Q: The target is a DEAD/DEAH box helicase family protein from Streptomyces, possibly a single domain: MAVKLRDHQIEAVDAIVRGFDIPPGGIPFNGLRGQVHAACGTGKTIIAAASAKRLVPKGRILVLVPTLDLLAQTVKAWHDAGHKGPAVAVCSLQDDPELWNLKVRSTTNPVQLALWHGTGPVTIYATYASLPVLAEAFEGAYGQKLDPVDLACVDEAHRTSGSMGKAWADIHDQTVIPAYRRLYLTATPR

The starting binder is a nanobody: QVQLVESGGGLVQAGGSLRLSCGASGTTFSFDIMGWYRQASGKQRELVASIFGRDSTYYADSVKGRFTISRDNAKNTVYLQMNSLKPEDTAVYYCKAELFKRGGEYEYWGQGTQVTVSS

Computed backbone of the complex, before any changes:
Amino acid sequence: MAVKLRDHQIEAVDAIVRGFDIPPGGIPFNGLRGQVHAACGTGKTIIAAASAKRLVPKGRILVLVPTLDLLAQTVKAWHDAGHKGPAVAVCSLQDDPELWNLKVRSTTNPVQLALWHGTGPVTIYATYASLPVLAEAFEGAYGQKLDPVDLACVDEAHRTSGSMGKAWADIHDQTVIPAYRRLYLTATPR
Amino acid sequence: QVQLVESGGGLVQAGGSLRLSCGASGTTFSFDIMGWYRQASGKQRELVASIFGRDSTYYADSVKGRFTISRDNAKNTVYLQMNSLKPEDTAVYYCKAELFKRGGEYEYWGQGTQVTVSS
């Protein structure tokens, strides 16, 4: 990992990793769930990316963000934090310069997503608006199916409640977006 | 119908080894979690080991370092290599397989195979 963590960030990562210890009864049907609550500017994205490296160093990772602007920023932040392996984006962006520079292909086609995720480590970045594409990819079609992810990171998770949250309730549903682990990132607004 | 069939159980002396296999039939889909449970006479069934995700495994403290779970996803088969067996490992061993989907059945159990470790 190229990015140096500050002391409070190291402590947060350690707490997150410990919070995802598999209990004596095994991993539950709905997966393990954890939360990060942080003020803006405290590095919650870096904490999430570092936690993912420790929890699932060879895993499939899904990173969900509410907007296209945040998706591009998040891809760069995770890349700078050491996630430089295979990555795909599920969004409506075409020819985004930042994604191009980071060699991250984008799609809105669920069959193509399932094909592109491969059999090895991968990071999938998606907007909340892409939930229907993700859901279809996990359901599978034409012999192509997206496998359950080892970790789903839900950025700006406070946006998954209230009136907008009803539209995004599928993020929490294991039968729609299957994940062995979910990490929710929330920030106190300024 | 989905069936899980365990094999490889038997009688073995303490310090010996056994390899359990559990094959799935009646399905074209892969399972999301596969694992081994055991139940000794008069005790509750307990999780021994499970395998899930890319490379995630779990082992009960009583078997860590002695047992190894593995799987062959192409064959929907899970294995339990049991080394350095102790009389306390005597139990009926059950294979379990799980799916995340809620429609229809989402967990399956084998019939069990007896493992007996003599002193």

Where does it sit?

A: Mostly on target loops, including Ile22 to Ile27, Pro148 to Asp150 and the stretch around Tyr180, with CDR2 making many of the contacts. Numbering runs sequentially along each chain, without an antibody scheme. All structures and binding effects here are a model's plausible guesses, not measurements. Each trial is compared with the parent, the best design so far.

Q: Binder Asp32 hydrogen-bonds through its backbone to target Tyr180, and Gly53 grazes target Asp150 and Tyr180. With Asp32Leu/Gly53Glu, do we lose affinity?

A: Yes, predicted affinity falls sharply, and no reliable pose emerges. Glutamate may crowd the site and repel Asp150, though either change could be responsible.

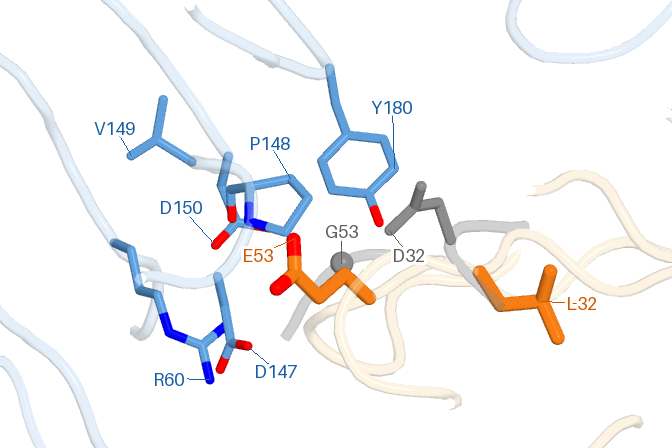
Asp32Leu/Gly53Glu overlaid on the parent's pose near target Asp150 and Tyr180, with old side chains gray, new ones orange and target residues blue. The close-ups each come from a single predicted structure, whose polar contacts are dashed; only those that persist from model to model count as bonds in the text.

Q: Binder Arg54 contacts target Gly59, Thr119 and Asp150, while Arg102 rests on target Thr175. Will Arg54Ser/Arg102Asn bind worse?

A: Yes, far worse in the prediction, with no dependable placement. Shortening both arginines probably sacrifices reach and positive charge at a site with several acidic residues.

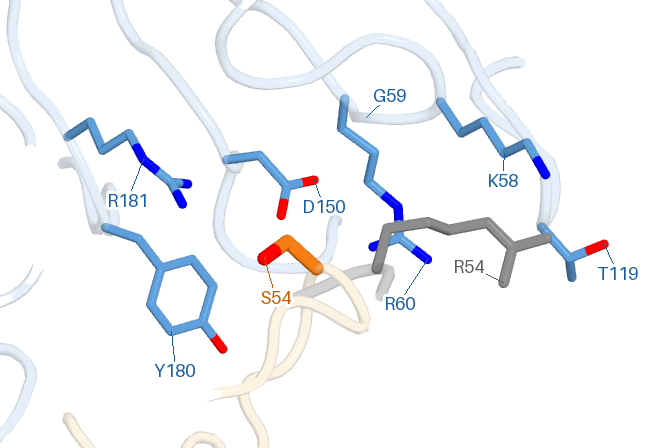
Arg54Ser overlaid on the parent's pose near target Gly59, Thr119 and Asp150.

Q: Binder Phe52 lies against target Ile22, Ile27 and Tyr180, and Ser56 hydrogen-bonds to target Arg181. Asp55 brushes target Lys58, and Lys101 brushes target Phe29 and Thr175. Is Phe52Pro/Asp55Asn/Ser56Arg/Lys101Arg a better binder than the parent?

A: No, it is predicted to be much poorer, and its pose is uncertain. Proline removes a ring from a hydrophobic patch and arginine might repel Arg181, but neither is tested alone.

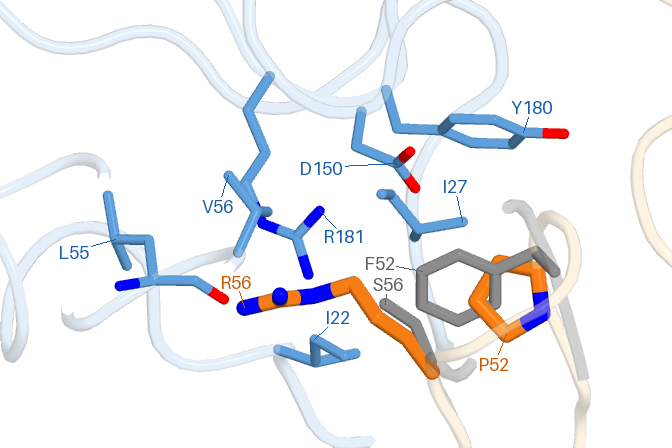
Phe52Pro and Ser56Arg overlaid on the parent's pose near target Ile22, Ile27, Tyr180 and Arg181.

Q: Determine whether binding rises after Phe52Arg/Arg102Phe, which replaces the ring on target Ile22, Ile27 and Tyr180 and the arginine on target Thr175.

A: No, computed binding falls steeply, without a trustworthy pose. A charge among isoleucines and a ring by polar threonine both look like chemical mismatches.

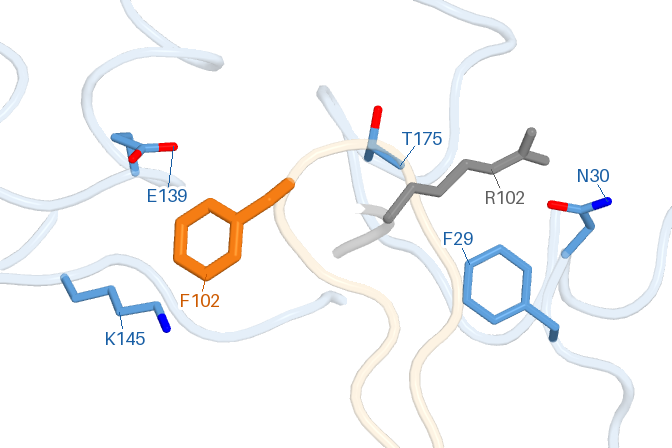
Arg102Phe overlaid on the parent's pose near target Glu139 and Thr175.

Q: Binder Phe52 covers that hydrophobic patch, and Asp55 hardly reaches target Lys58. Real talk, is Phe52Tyr/Asp55Trp bad news for binding?

A: No, good news: predicted binding rises, and this becomes the parent. Tyr52 keeps the ring's contacts, adds target Gly26 and hydrogen-bonds to the Ile27 backbone. Trp55 spreads over target Lys58, Gly59, Arg60, Gly120 and Pro121. These gains apparently outweigh contacts lost by binder Ile33 and Arg54.

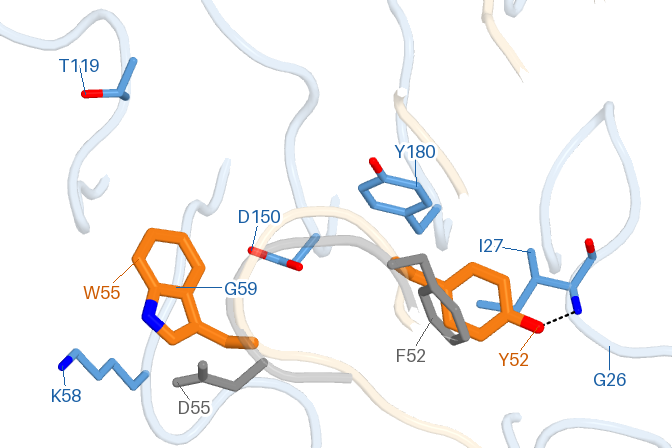
Phe52Tyr/Asp55Trp with target Gly26, Ile27, Lys58, Gly59 and Tyr180.

Q: Binder Ser56 now hydrogen-bonds to target Asp150 and Arg181, and Phe100 nestles among target Phe29, Pro148, Gln174, Pro178 and Tyr180. Would Ser56His/Phe100Val strengthen the grip?

A: No, the modelled grip weakens greatly. His56 still bonds to Arg181, but Val100 reaches only Pro148 and Gln174. Valine is probably too small for this pocket, although histidine may share the blame.

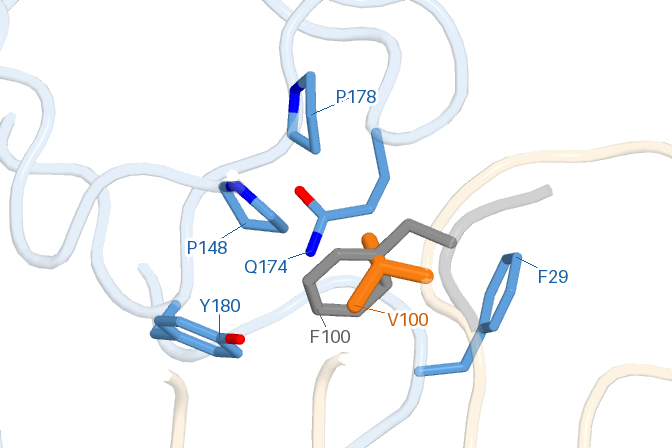
Phe100Val with target Phe29, Pro148, Gln174, Pro178 and Tyr180.

Q: Binder Tyr52 covers the hydrophobic patch and bonds to target Ile27, while Thr57 grazes target Ile22. If we make Tyr52Val/Thr57Phe, do we lose affinity?

A: Yes, predicted affinity drops heavily. Val52 still touches Ile27 and Tyr180 but loses Ile22, Gly26 and the hydrogen bond, and Phe57 adds no real contact. Hydrophobicity without a ring's reach seems insufficient at 52.

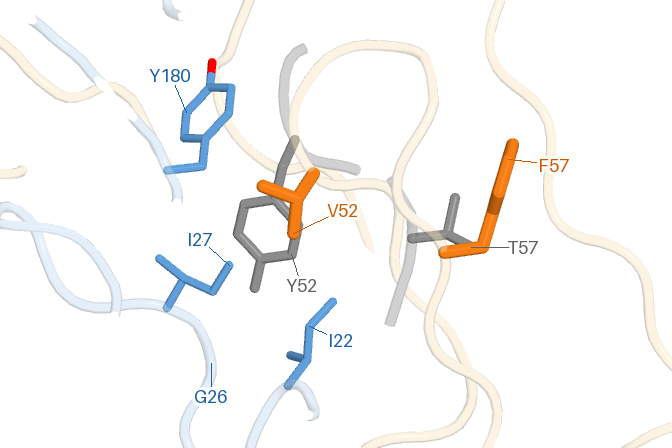
Tyr52Val/Thr57Phe with target Ile22, Gly26, Ile27 and Tyr180.

Q: Binder Asp32 sits against target Pro148 and bonds to Tyr180, and Tyr52 bonds to target Ile27. Is Asp32Tyr/Tyr52Phe going to bind worse?

A: Yes, much worse by prediction. Tyr32 adds packing on Tyr180, but Phe52 loses Gly26 and the Ile27 bond, and binder Ser56 releases Arg181. The missing hydroxyl, the bulk at 32, or both could matter.

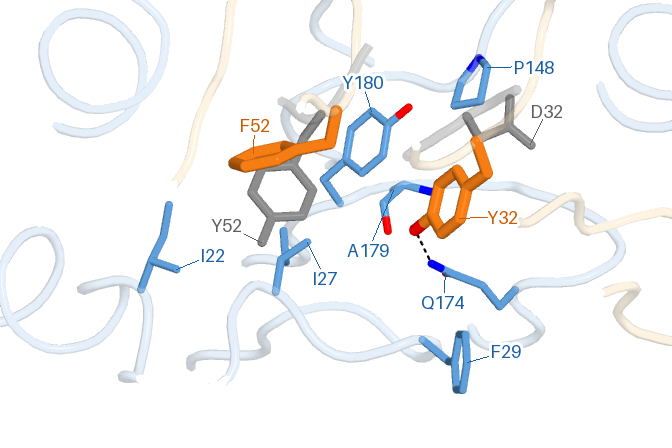
Asp32Tyr/Tyr52Phe with target Ile27, Pro148 and Tyr180.

Q: Binder Ser30 has no lasting contact, and Tyr106 leans on target Phe29. Does Ser30Arg/Tyr106Asn make a better binder?

A: Yes, it is predicted to be better and takes over as the parent. Arg30 forms a salt bridge with target Asp147, while Asn106 still touches Phe29. The new charge pair is the likelier cause, though it is not isolated.

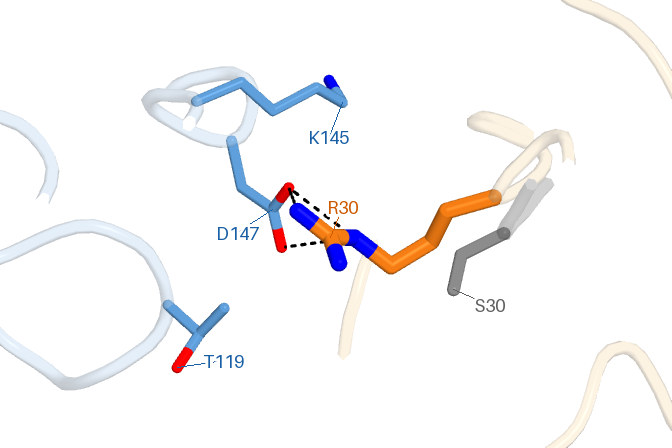
Ser30Arg with target Thr119, Lys145 and Asp147.

Q: Binder Arg30 pairs with target Asp147, Asp32 meets Pro148 and Tyr180, Arg54 skims Thr119, and Ser56 bonds to Arg181. Determine whether binding rises after Arg30Thr/Asp32Leu/Arg54Asn/Ser56Gly.

A: No, predicted binding falls a long way, and no convincing pose remains. Threonine cannot make the salt bridge, but the loss cannot be pinned on one change.

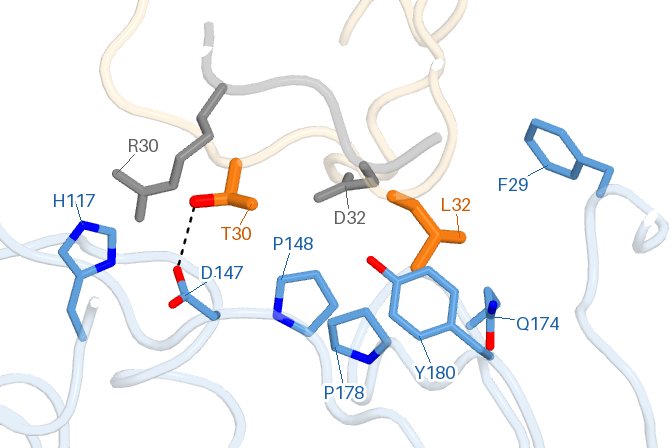
Asp32Leu and Arg30Thr with target Asp147, Pro148 and Tyr180.

Q: Binder Arg30, Asp32 and Ser56 hold those same contacts, and Phe100 fills the pocket by target Pro178. Is Arg30Ile/Asp32Gly/Ser56Asp/Phe100Gly bad news?

A: Yes, computed binding suffers badly, and the model cannot settle on a placement. Removing both the salt bridge and the pocket's ring plausibly leaves too little to anchor the binder.

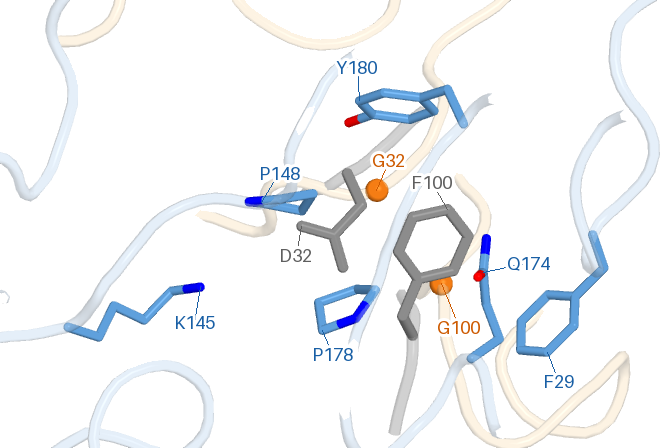
Phe100Gly and Asp32Gly overlaid on the parent's pose near target Phe29, Pro148, Pro178 and Tyr180.

Q: Binder Gly53 makes a backbone hydrogen bond to target Tyr180, and Leu99 just brushes target Phe29. Would Gly53Ile/Leu99Lys tighten the grip?

A: No, the predicted grip is far weaker, with no credible pose. Glutamate at 53 was also part of a large loss, so there may be no room for a side chain, though both trials carry another change.

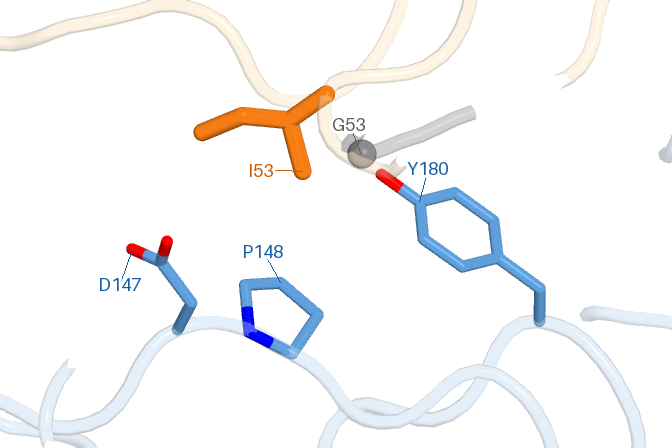
Gly53Ile with target Asp147, Pro148 and Tyr180.

Q: Binder Thr57 and Lys101 only graze target Ile22 and Thr175, respectively. Do we lose affinity with Thr57Ile/Lys101Arg?

A: No, predicted affinity is about the same, and the parent stays. Both new side chains remain marginal contacts, which probably explains the tolerance.

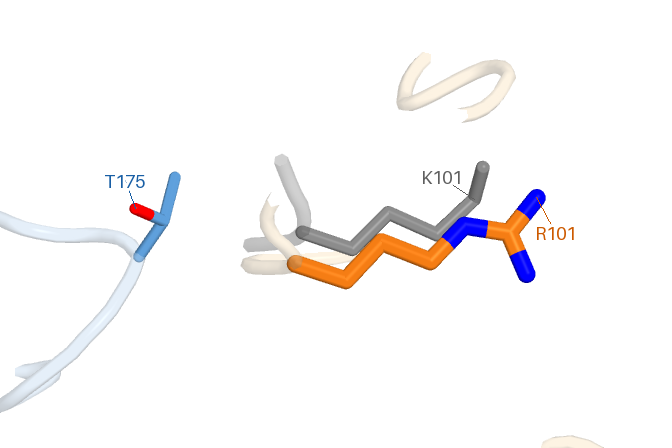
Lys101Arg beside target Thr175.

Q: Binder Ser56 bonds to target Arg181, and Tyr58 lies on target Ile22 and Pro24. Will Ser56Ala/Tyr58Phe bind worse?

A: No, about equally in the model, so the parent is retained. Ala56 gives up the bond, while Phe58 keeps its packing and adds target Pro23. Neither hydroxyl appears essential, unless a gain masks a loss.

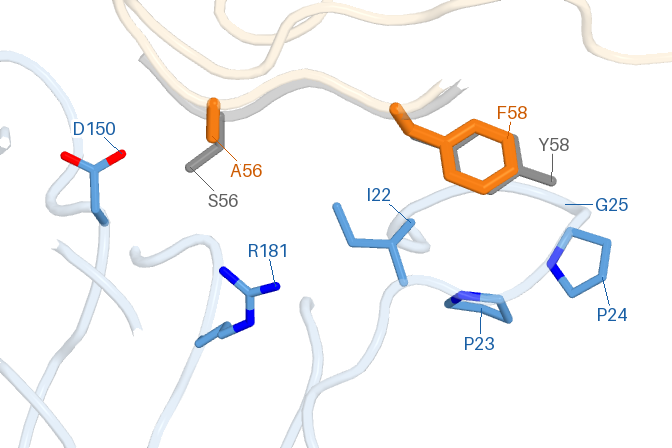
Ser56Ala/Tyr58Phe with target Ile22, Pro23, Pro24 and Arg181.

Q: Binder Trp55 covers the area around target Gly59 and Pro121, Glu98 grazes target Phe29, Phe100 occupies its pocket, and Gly103 has no stable contact. Is Trp55Tyr/Glu98Val/Phe100Tyr/Gly103Arg better than the parent?

A: Yes, it is the better predicted binder and becomes the parent. Tyr100 stays in the pocket, adding hydrogen bonds to target Gln174 and the Phe29 backbone, and Val98 packs against that phenylalanine. Tyr55 touches target Lys58, Gly59, Pro121 and Asp150, while Arg103 finds no steady partner. Binder Asp32 and the binder's own Phe29 also engage target Lys145. The added bonds and packing probably help, but the changes share the credit.

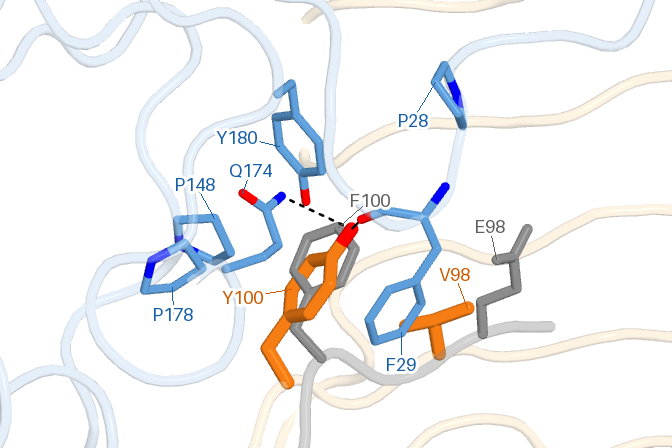
Phe100Tyr and Glu98Val with target Phe29, Pro148, Gln174 and Pro178.

Q: Binder Arg30 now contacts target Thr119, Lys145 and Asp147, and Tyr100 bonds to target Phe29 and Gln174. Determine whether binding rises after Arg30Leu/Tyr100Trp.

A: No, predicted binding falls. Leu30 has no lasting contact. Trp100 keeps the Phe29 bond and adds packing on Tyr180, but loses the Gln174 bond. Binder Arg54 takes over the Asp147 salt bridge, which may soften the loss.

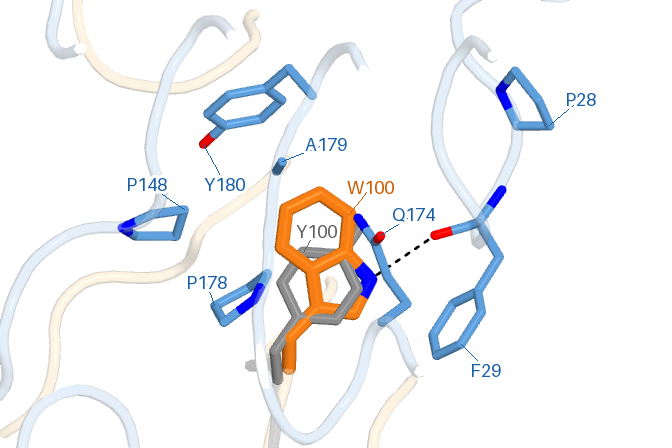
Tyr100Trp with target Phe29, Gln174, Pro178 and Tyr180.

Q: Binder Arg30 pairs with target Asp147, and Asp32 with target Lys145, despite lying near Asp147's like charge. Lys101 skims target Glu139 and Thr175, and Asn106 touches target Phe29. Is Arg30Asn/Asp32Val/Lys101His/Asn106Tyr bad news?

A: Yes, modelled binding suffers greatly. Asn30 and Tyr106 make no steady contact, His101 remains marginal, and Val32 keeps only Pro148 and Tyr180. Losing both salt bridges likely outweighs any relief from repulsion.

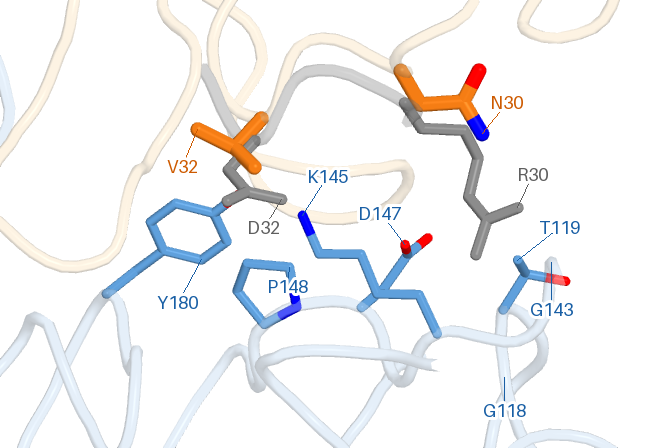
Asp32Val and Arg30Asn with target Lys145, Asp147, Pro148 and Tyr180.

Q: Which design comes out best?

A: The one carrying Ser30Arg/Phe52Tyr/Asp55Tyr/Glu98Val/Phe100Tyr/Gly103Arg/Tyr106Asn. It is predicted to bind far better than the start, with a confidently modelled interface: QVQLVESGGGLVQAGGSLRLSCGASGTTFRFDIMGWYRQASGKQRELVASIYGRYSTYYADSVKGRFTISRDNAKNTVYLQMNSLKPEDTAVYYCKAVLYKRRGENEYWGQGTQVTVSS

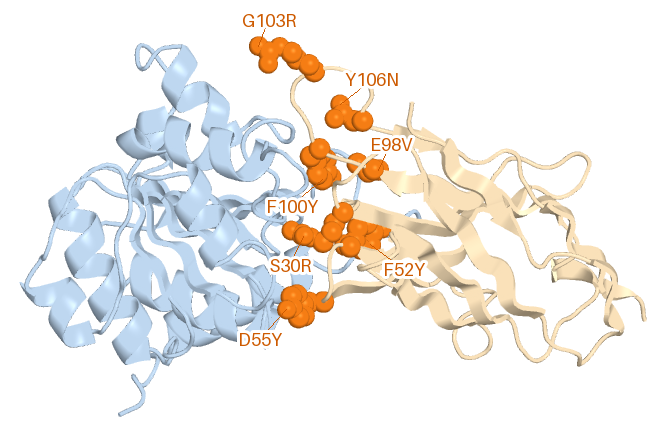
The final complex, with the target pale blue, the binder pale orange and side chains that differ from the start as orange spheres.

Q: What does this target want from a binder?

A: The predictions favor aromatic rings on its loops, ideally with a hydrogen bond attached. Tyrosine suits binder position 52, by target Ile27 and Tyr180, and position 100, among target Phe29, Pro148, Gln174 and Pro178. Tryptophan or tyrosine at 55 covers target Lys58, Gly59 and Pro121, and tyrosine or phenylalanine at 58 covers Ile22 and Pro24.

They also favor complementary charges: binder Arg30 for target Asp147, Asp32 for Lys145, and Arg102, which in the final model pairs with Glu139. Binder positions 57 and 101 tolerate modest changes, and 56 accepts alanine.

They disfavor shrinking the rings at 52 and 100, adding a side chain at 53, and replacing binder Arg30, Asp32, Arg54 or Arg102. Every trial combines changes, so these preferences are inferences from recurring patterns.